Designing an antibody Fv against histone acetyltransferase HPA2 and related acetyltransferase

Target sequence: MSTYYFVAASERFLTHTDRLEEVFQERLYNYSRAGKPIDFWLVKNPKFLQLDTFQLMISAIPSPTASIISTDEKFIEFLKLRLEFVVKGTFESKNSNSHAILTSIE

Starting heavy chain (HC) and light chain (LC), each numbered sequentially: VH: EVKLEESGAELVRPGASVTLSCAASGYDFAYYYMHWVKQPPVGGLEWIGTLKPVNGKTAYNQNFKGRATLTADKSSSTAYMELRSLTSEDSAVYYCTRIPSITEIFLVNPSDDYWGQGTSVTVSS VL: DIQMTQSPSSLSASLGGKVTITCQSSQDVAGLVGWYQHKPGKGPRLLIHYLSRSHPDIPSRFSGSGSGRDYSFSISNLEPEDTATYYCLQRFGSRATFGAGTKLELK

Structure prediction before any mutation:
């Protein structure tokens, strides 16, 4: 059982905002220098948001929705602070590898 | 389906200017960067610059800064590139293209790129 | 602008074989190097988005790797349709730079 942290917003916001592109470039630069594997992903129309526990949260988000997920809580907290108009949350999953995560959360 | 339709071939004299167009359809034009790429008859591809229509943000290859101007008309979903002070070295095929953004690289399935058919520009006396 | 030094400038290879093309950037580009295929009579096509990441329709015999300033692109199990010119493109920051290209011919 692994805990994943996320932010959610409209797909347009998360795929095309210049501020997020800047954040991703800075993050990738740090990962490259540290030799750190990628631990964050962008997911369109994430299945985990269909759970009843998230329905009120996503009701305020323009459709279609998207999410950035990560196992790094501090990164997701940083995204919540750096980005306007995103919501933050967590979910649990039995899958702990990146391929299985992709098949279970889409 | 995403489609980029470029303007037709141009024959121009040295020292003149040309404006090429790229009409986009099948996606939300305002929110994607449009890039322009030169394919000379000899040599390799050269990136010219990019523009995001929603906010007018641009970036240019230094080799083209001051000679190339990128603009867009959101109401017609059309991107434009003006090249000024043309020389024979500007004779080339010019592409408009939509390539994935940095954030789109991290989609589960990364997005495709899309290219116009290319516009031939010939600069001769 | 960041320079991309691509080598070799041309290759000749046998069907079923493997080739590797390299690009070296003038500065660290954080892995933000894509690889393009440009066939005669067609527009360019993106094969590799970032390191080894690609669109799922791209055959797995195309692969990319690298870090810092040094990046590689390989094609295994070469097929006749792989005859093309291949380019790296760096995208670090707001501007982009193509490598000079590598012309691949199959015997």
């Amino acid at each position: 059982m692994s805990t994943y942290y996320f932010v959610a917003a409209s797909e347009r916001f998360l795929t095309h905002t210049d501020r997020l592109e800047e954040v991703f470039q800075e993050r990738l630069y740090n990962y490259s220098r540290a030799g750190k594997p990628i631990d964050f992903w962008l997911v369109k129309n994430p299945k985990f948001l269909q759970l009843d526990t998230f329905q009120l949260m996503i009701s305020a988000i323009p459709s279609p929705t998207a999410s950035i997920i990560s196992t790094d809580e501090k990164f997701i907290e940083f995204l919540k602070l750096r980005l306007e108009f995103v919501v933050k949350g967590t979910f649990e999953s039995k899958n702990s590898n990146s391929h299985a995560i992709l098949t279970s959360i889409e | 389906e995403v489609k980029l339709e470029e303007s037709g071939a141009e024959l121009v004299r040295p020292g003149a200017s040309v404006t090429l167009s790229c009409a986009a359809s099948g996606y939300d034009f305002a929110y994607y960067y449009m890039h322009w790429v030169k394919q000379p008859p000899v040599g390799g591809l050269e990136w010219i610059g990019t523009l995001k229509p929603v906010n007018g943000k641009t970036a240019y290859n230094q080799n083209f800064k001051g000679r190339a101007t990128l603009t867009a008309d959101k109401s017609s979903s059309t991107a434009y590139m003006e090249l000024r002070s043309l020389t024979s070295e500007d004779s080339a095929v010019y592409y408009c293209t939509r390539i994935p953004s940095i954030t789109e690289i991290f989609l589960v399935n990364p997005s495709d790129d899309y290219w116009g058919q290319g516009t031939s520009v010939t600069v001769s006396s | 602008d960041i320079q991309m030094t691509q080598s070799p400038s041309s290759l000749s290879a046998s069907l079923g074989g493997k080739v590797t093309i390299t690009c070296q950037s003038s500065q660290d580009v954080a892995g933000l190097v894509g690889w393009y295929q440009h066939k005669p009579g067609k527009g360019p096509r993106l094969l590799i988005h970032y390191l080894s990441r690609s669109h799922p329709d791209i055959p797995s015999r195309f692969s990319g790797s690298g870090s810092g300033r040094d990046y590689s692109f390989s094609i295994s199990n070469l097929e006749p349709e792989d005859t093309a010119t291949y380019y790296c493109l760096q995208r670090f920051g707001s501007r982009a730079t193509f490598g000079a290209g590598t012309k691949l011919e199959l015997k």

All structures and binding effects here are computed predictions, not experimental findings.

Q: Does mutating HC Tyr33 to Phe and HC Asn55 to Arg gain or lose affinity?

A: Neither; predicted affinity is about the same, and the starting design remains the incumbent. Arg55 replaces a hydrogen bond to target Asp18 with a salt bridge, while Phe33 gives up a marginal contact there. The added charge pair brings no evident net benefit.

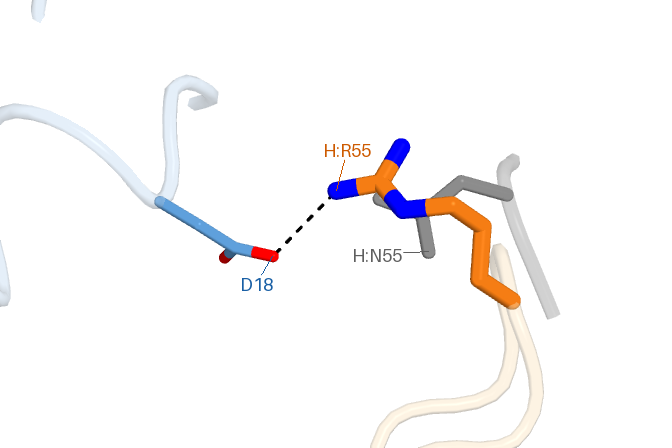
HC Asn55 to Arg beside target Asp18, with the old side chain gray, the new one orange and the target blue. Each close-up shows one of several predicted models, with close polar atoms joined by dashes; the text counts only contacts that most of the models share.

Q: Is the candidate with HC Lys52 to Arg and LC Tyr50 to Leu worse at binding than the incumbent?

A: No, it is predicted to be equivalent, and the incumbent stays. Arg52 keeps lysine's salt bridge to target Asp18 and hydrogen bond to the target His16 backbone, suggesting either positive residue serves. Leu50 only grazes target Leu28, which tyrosine packs against.

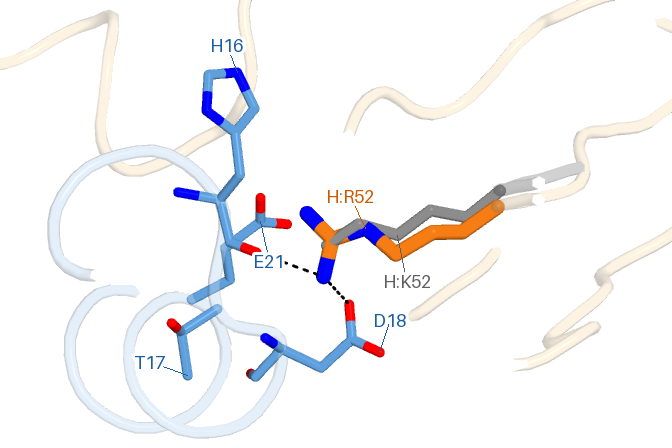
HC Lys52 to Arg with target His16, Thr17, Asp18 and Glu21.

Q: Should we expect HC Ala30 to Thr, HC Tyr31 to Phe and HC Leu107 to Asp to keep, gain or lose binding?

A: Expect a gain; all three are carried forward. Asp107 retains leucine's contacts with target Leu42 and Lys44 and adds a salt bridge to that lysine. Phe31 lies against target Arg12 and His16 as tyrosine does, and position 30 has no lasting contact either way. The salt bridge is a plausible cause, though it is not tested alone.

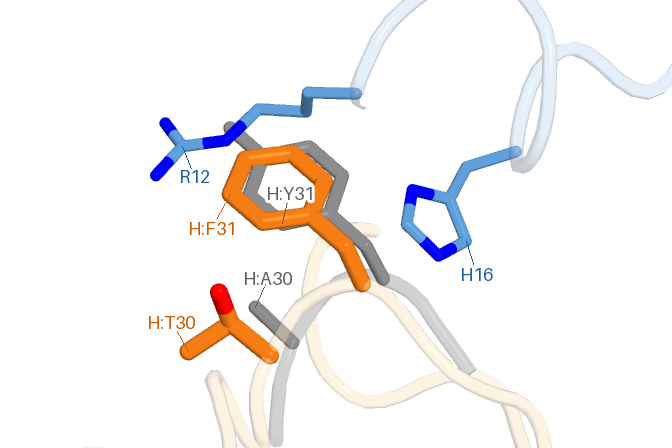
HC Tyr31 to Phe and HC Ala30 to Thr with target Arg12 and His16.

Q: Does affinity rise or fall with HC Lys52 to Glu and HC Glu104 to Ser?

A: Predicted affinity falls sharply, so both are dropped. Glu52 puts a negative charge beside target Asp18, where lysine forms a salt bridge, and Ser104 loses glutamate's bridge to target Lys44. Repulsion and lost charge pairing may both contribute.

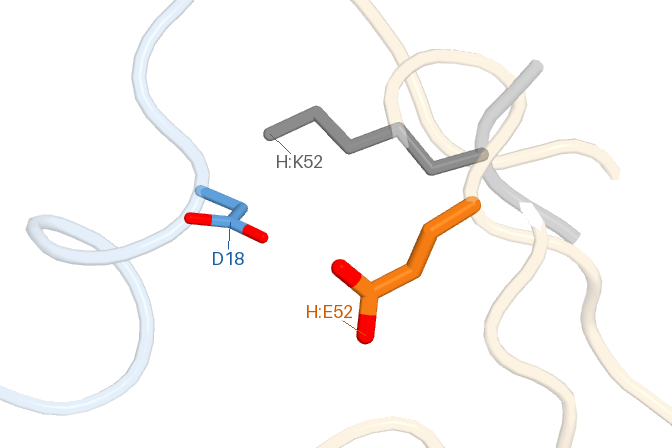
HC Lys52 to Glu near target Asp18, with the old binder laid onto the new pose.

Q: Do HC Phe106 to Trp and LC Tyr50 to Arg make binding worse than the incumbent's?

A: Yes, it is predicted to be far worse, and neither is kept. Trp106 still meets target Phe24, Leu28, Ile38 and Phe40, but loses the backbone hydrogen bond with target Leu42, perhaps because its bulk displaces the loop. Arg50 gives up tyrosine's packing against target Leu28 and Ile38, a nonpolar surface ill suited to a charge.

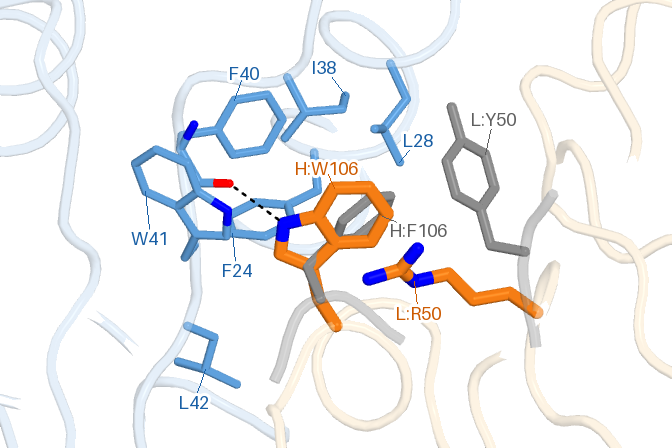
HC Phe106 to Trp and LC Tyr50 to Arg with target Phe24, Leu28, Ile38, Phe40, Trp41 and Leu42.

Q: Is binding likely to hold, improve or weaken with HC Phe31 to Leu and LC Phe92 to Tyr?

A: It is predicted to hold, and the incumbent stays. Leu31 preserves the contacts with target Arg12 and His16, so a ring seems unnecessary there. Tyr92 stays against target Tyr29 but leaves Gln25.

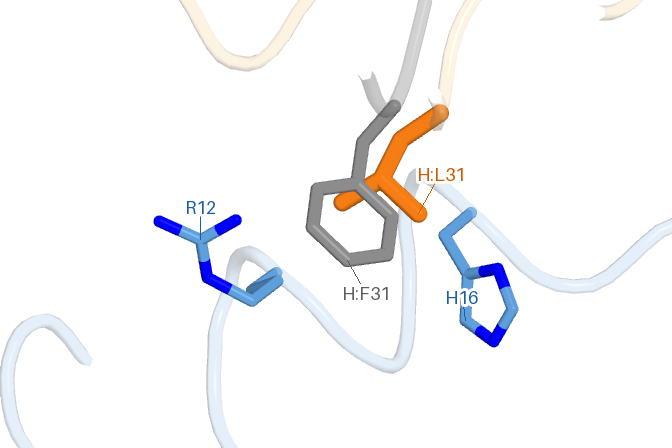
HC Phe31 to Leu with target Arg12 and His16.

Q: Does combining HC Tyr32 to Gln, HC Lys52 to Arg and HC Val108 to Ile gain or lose affinity?

A: Neither; modelled affinity is essentially unchanged, and none is adopted. Gln32 adds a hydrogen bond to its contact with target His16, and Arg52 again stands in for lysine. Ile108 keeps the backbone bond to target Leu42 while trading target Trp41 for Ser98 and Ile101.

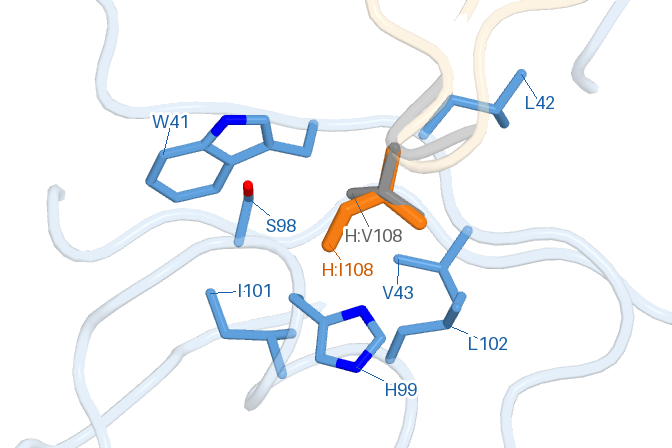
HC Val108 to Ile with target Trp41, Leu42, Val43, Ser98, Ile101 and Leu102.

Q: Is the candidate with LC Ala30 to Trp and LC Phe92 to Tyr a weaker binder than the incumbent?

A: Yes, it is predicted to be weaker and is set aside. Alanine fits against target Leu28 and Tyr29, whereas Trp30 meets only Tyr29. Tyr92 loses target Tyr29 and scarcely reaches Gln25. Since Tyr92 is tolerated in an earlier candidate, tryptophan's bulk beside this helix is the likelier problem.

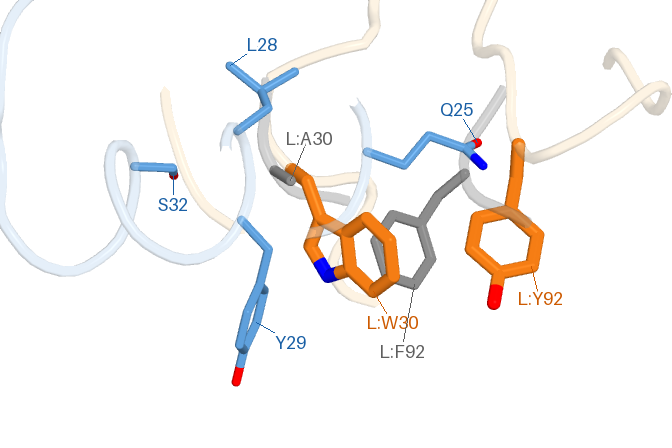
LC Ala30 to Trp and LC Phe92 to Tyr with target Gln25, Leu28, Tyr29 and Ser32.

Q: Should HC Phe106 to His and LC Gly93 to Asn keep, gain or lose binding?

A: They are expected to lose binding, so the incumbent stands. His106 keeps the backbone bond to target Leu42 but loses target Leu28, as does LC Leu32. Asn93 adds a hydrogen bond to target Gln25. A polar ring at 106 probably suits the hydrophobic patch less well.

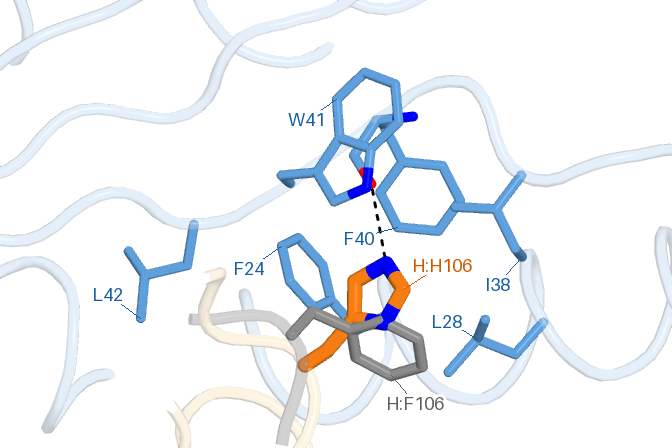
HC Phe106 to His with target Phe24, Leu28, Ile38, Phe40, Trp41 and Leu42.

Q: Do HC Phe31 to Thr and HC Tyr33 to Asn raise or lower affinity?

A: Neither; computed affinity is about level, and the incumbent remains. Thr31 exchanges packing against target Arg12 and His16 for a hydrogen bond from its backbone to target Thr15. Asn33 loses a hydrogen bond to target Asp18. New bonds nearby, including HC Thr30 to target Arg12, may compensate.

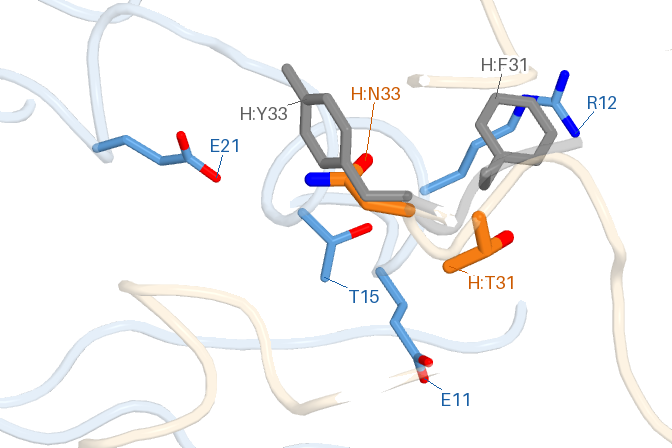
HC Phe31 to Thr and HC Tyr33 to Asn with target Glu11, Arg12, Thr15 and Glu21, the old binder overlaid on the new pose.

Q: Is binding worse than the incumbent's with HC Asp107 to Glu and LC Leu32 to Phe?

A: Yes, the prediction is worse, and both are discarded. Glu107 keeps the salt bridge to target Lys44 but loses Leu42, while Phe32 touches target Gln25 and Leu28 just as leucine does. HC Phe106 and HC Val108 also shed contacts, so the larger side chains may disturb the loop's fit.

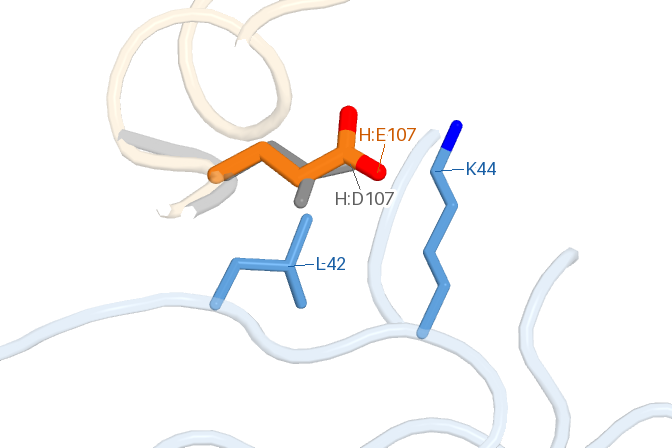
HC Asp107 to Glu with target Leu42 and Lys44.

Q: What should we expect of binding with HC Met34 to Ile and LC Arg91 to Gln?

A: A gain is predicted, and this candidate becomes the incumbent. Before and after, position 34 has no stable target contact and position 91 only brushes target Gln25, so their own contacts do not explain it. The effect may be indirect: HC Tyr33 and HC Lys52 now engage target Glu21, although other contacts disappear.

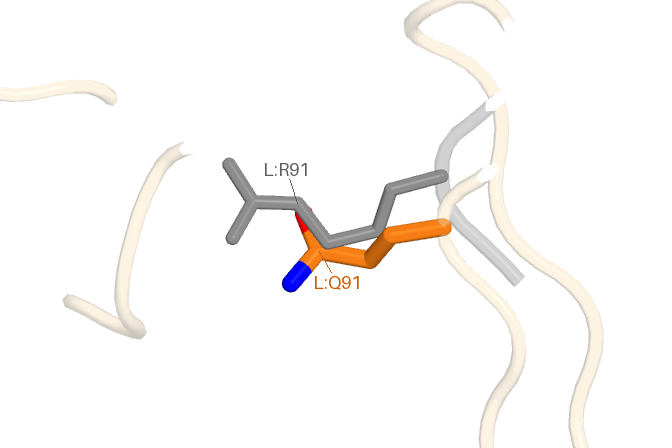
LC Arg91 to Gln, with no target residue close enough to be drawn.

Q: Is affinity gained or lost with HC Val54 to Gln, HC Ile102 to Trp and LC Leu32 to Met?

A: The prediction is a loss, and none is retained. Gln54 and Met32 preserve contacts with target His16 and Leu28, respectively. Trp102 extends beyond target Glu21 and Gln25 to Phe24 and Leu28, but HC Thr103, LC Asp28 and LC Phe92 lose packing along that helix, which suggests crowding.

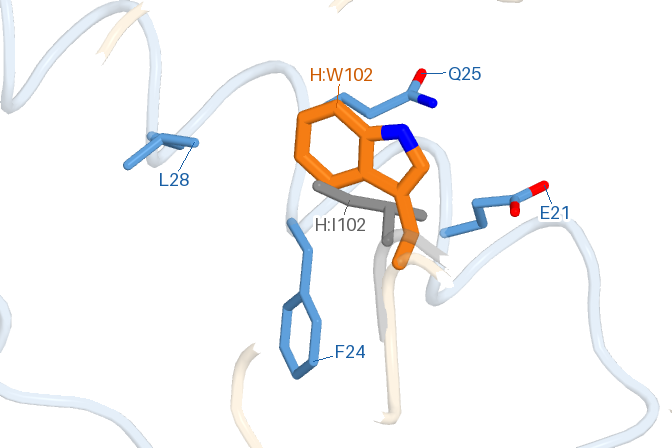
HC Ile102 to Trp with target Glu21, Phe24, Gln25 and Leu28.

Q: Does the candidate with HC Pro100 to Leu and HC Phe106 to Met bind worse than the incumbent?

A: No, it is predicted to bind better, and both mutations are carried forward. Met106 keeps target Phe24, Leu28 and Phe40, exchanges Ile38 for Trp41, and preserves the backbone bond with Leu42. Its flexible, nonpolar chain may fit this patch well. Neither residue at 100 makes steady target contact, but removing proline could also help the loop settle.

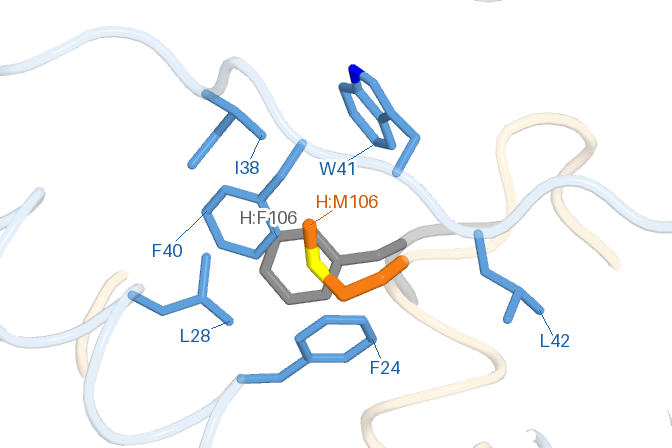
HC Phe106 to Met with target Phe24, Leu28, Ile38, Phe40, Trp41 and Leu42.

Q: Are HC Asp28 to Pro and LC Asp28 to Ile expected to keep, gain or lose binding?

A: They are expected to keep it, leaving the incumbent in place. HC Pro28 loses the salt bridge to target Arg12, while LC Ile28 stays against target Tyr29 without aspartate's hydrogen bond to Ser32. New contacts from HC Phe31 to target Arg12 and Thr17 may offset the losses.

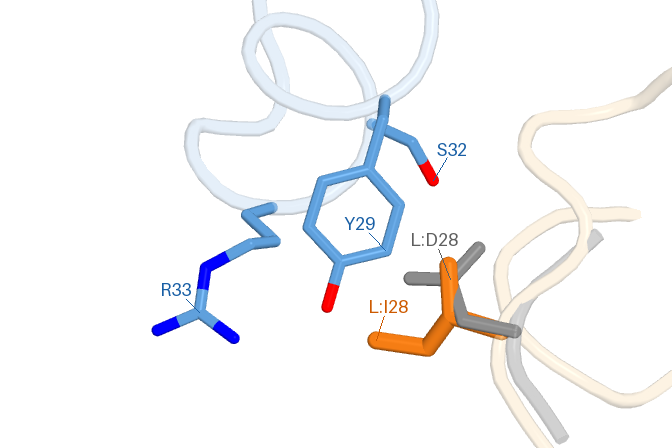
LC Asp28 to Ile with target Tyr29, Ser32 and Arg33.

The best design overall carries HC Ala30 to Thr, Tyr31 to Phe, Met34 to Ile, Pro100 to Leu, Phe106 to Met and Leu107 to Asp, plus LC Arg91 to Gln. It is predicted to bind far better than the start, with a confidently modelled interface.

Final sequences: VH: EVKLEESGAELVRPGASVTLSCAASGYDFTFYYIHWVKQPPVGGLEWIGTLKPVNGKTAYNQNFKGRATLTADKSSSTAYMELRSLTSEDSAVYYCTRILSITEIMDVNPSDDYWGQGTSVTVSS VL: DIQMTQSPSSLSASLGGKVTITCQSSQDVAGLVGWYQHKPGKGPRLLIHYLSRSHPDIPSRFSGSGSGRDYSFSISNLEPEDTATYYCLQQFGSRATFGAGTKLELK

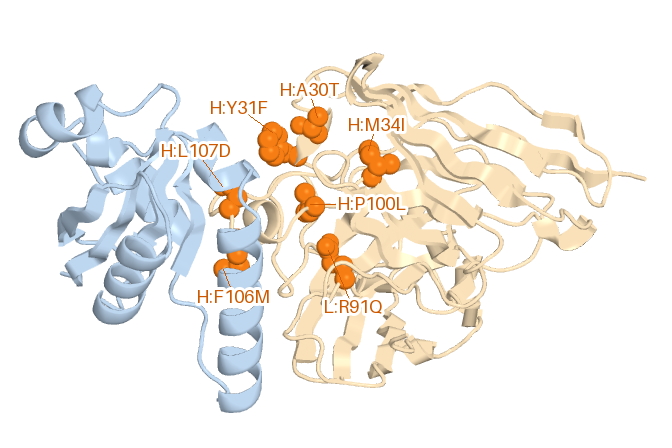
The final complex, with the target pale blue, the binder pale orange and side chains that differ from the start as orange spheres.

Against this target, the predictions favor an interface built on the third HC binding loop. HC106 is best nonpolar and moderate in size, like Met, against target Phe24, Leu28, Phe40 and Trp41. The backbones of HC106 and HC108 (Val or Ile) pair with the target strand at Leu42, and a short acid at HC107 meets target Lys44. HC Ile102 and HC Thr103 hold the helix around target Glu21 and Phe24.

On the flanks, the predictions favor Lys or Arg at HC52 near target Asp18, a small residue at LC30 and an aromatic one at LC92 beside target Tyr29. HC31 is permissive. They disfavor an acid at HC52, Trp at HC102, HC106 or LC30, His at HC106, Arg at LC50, and enlarging HC Asp107 or LC Leu32. Each of these preferences is an inference, because every candidate combines mutations.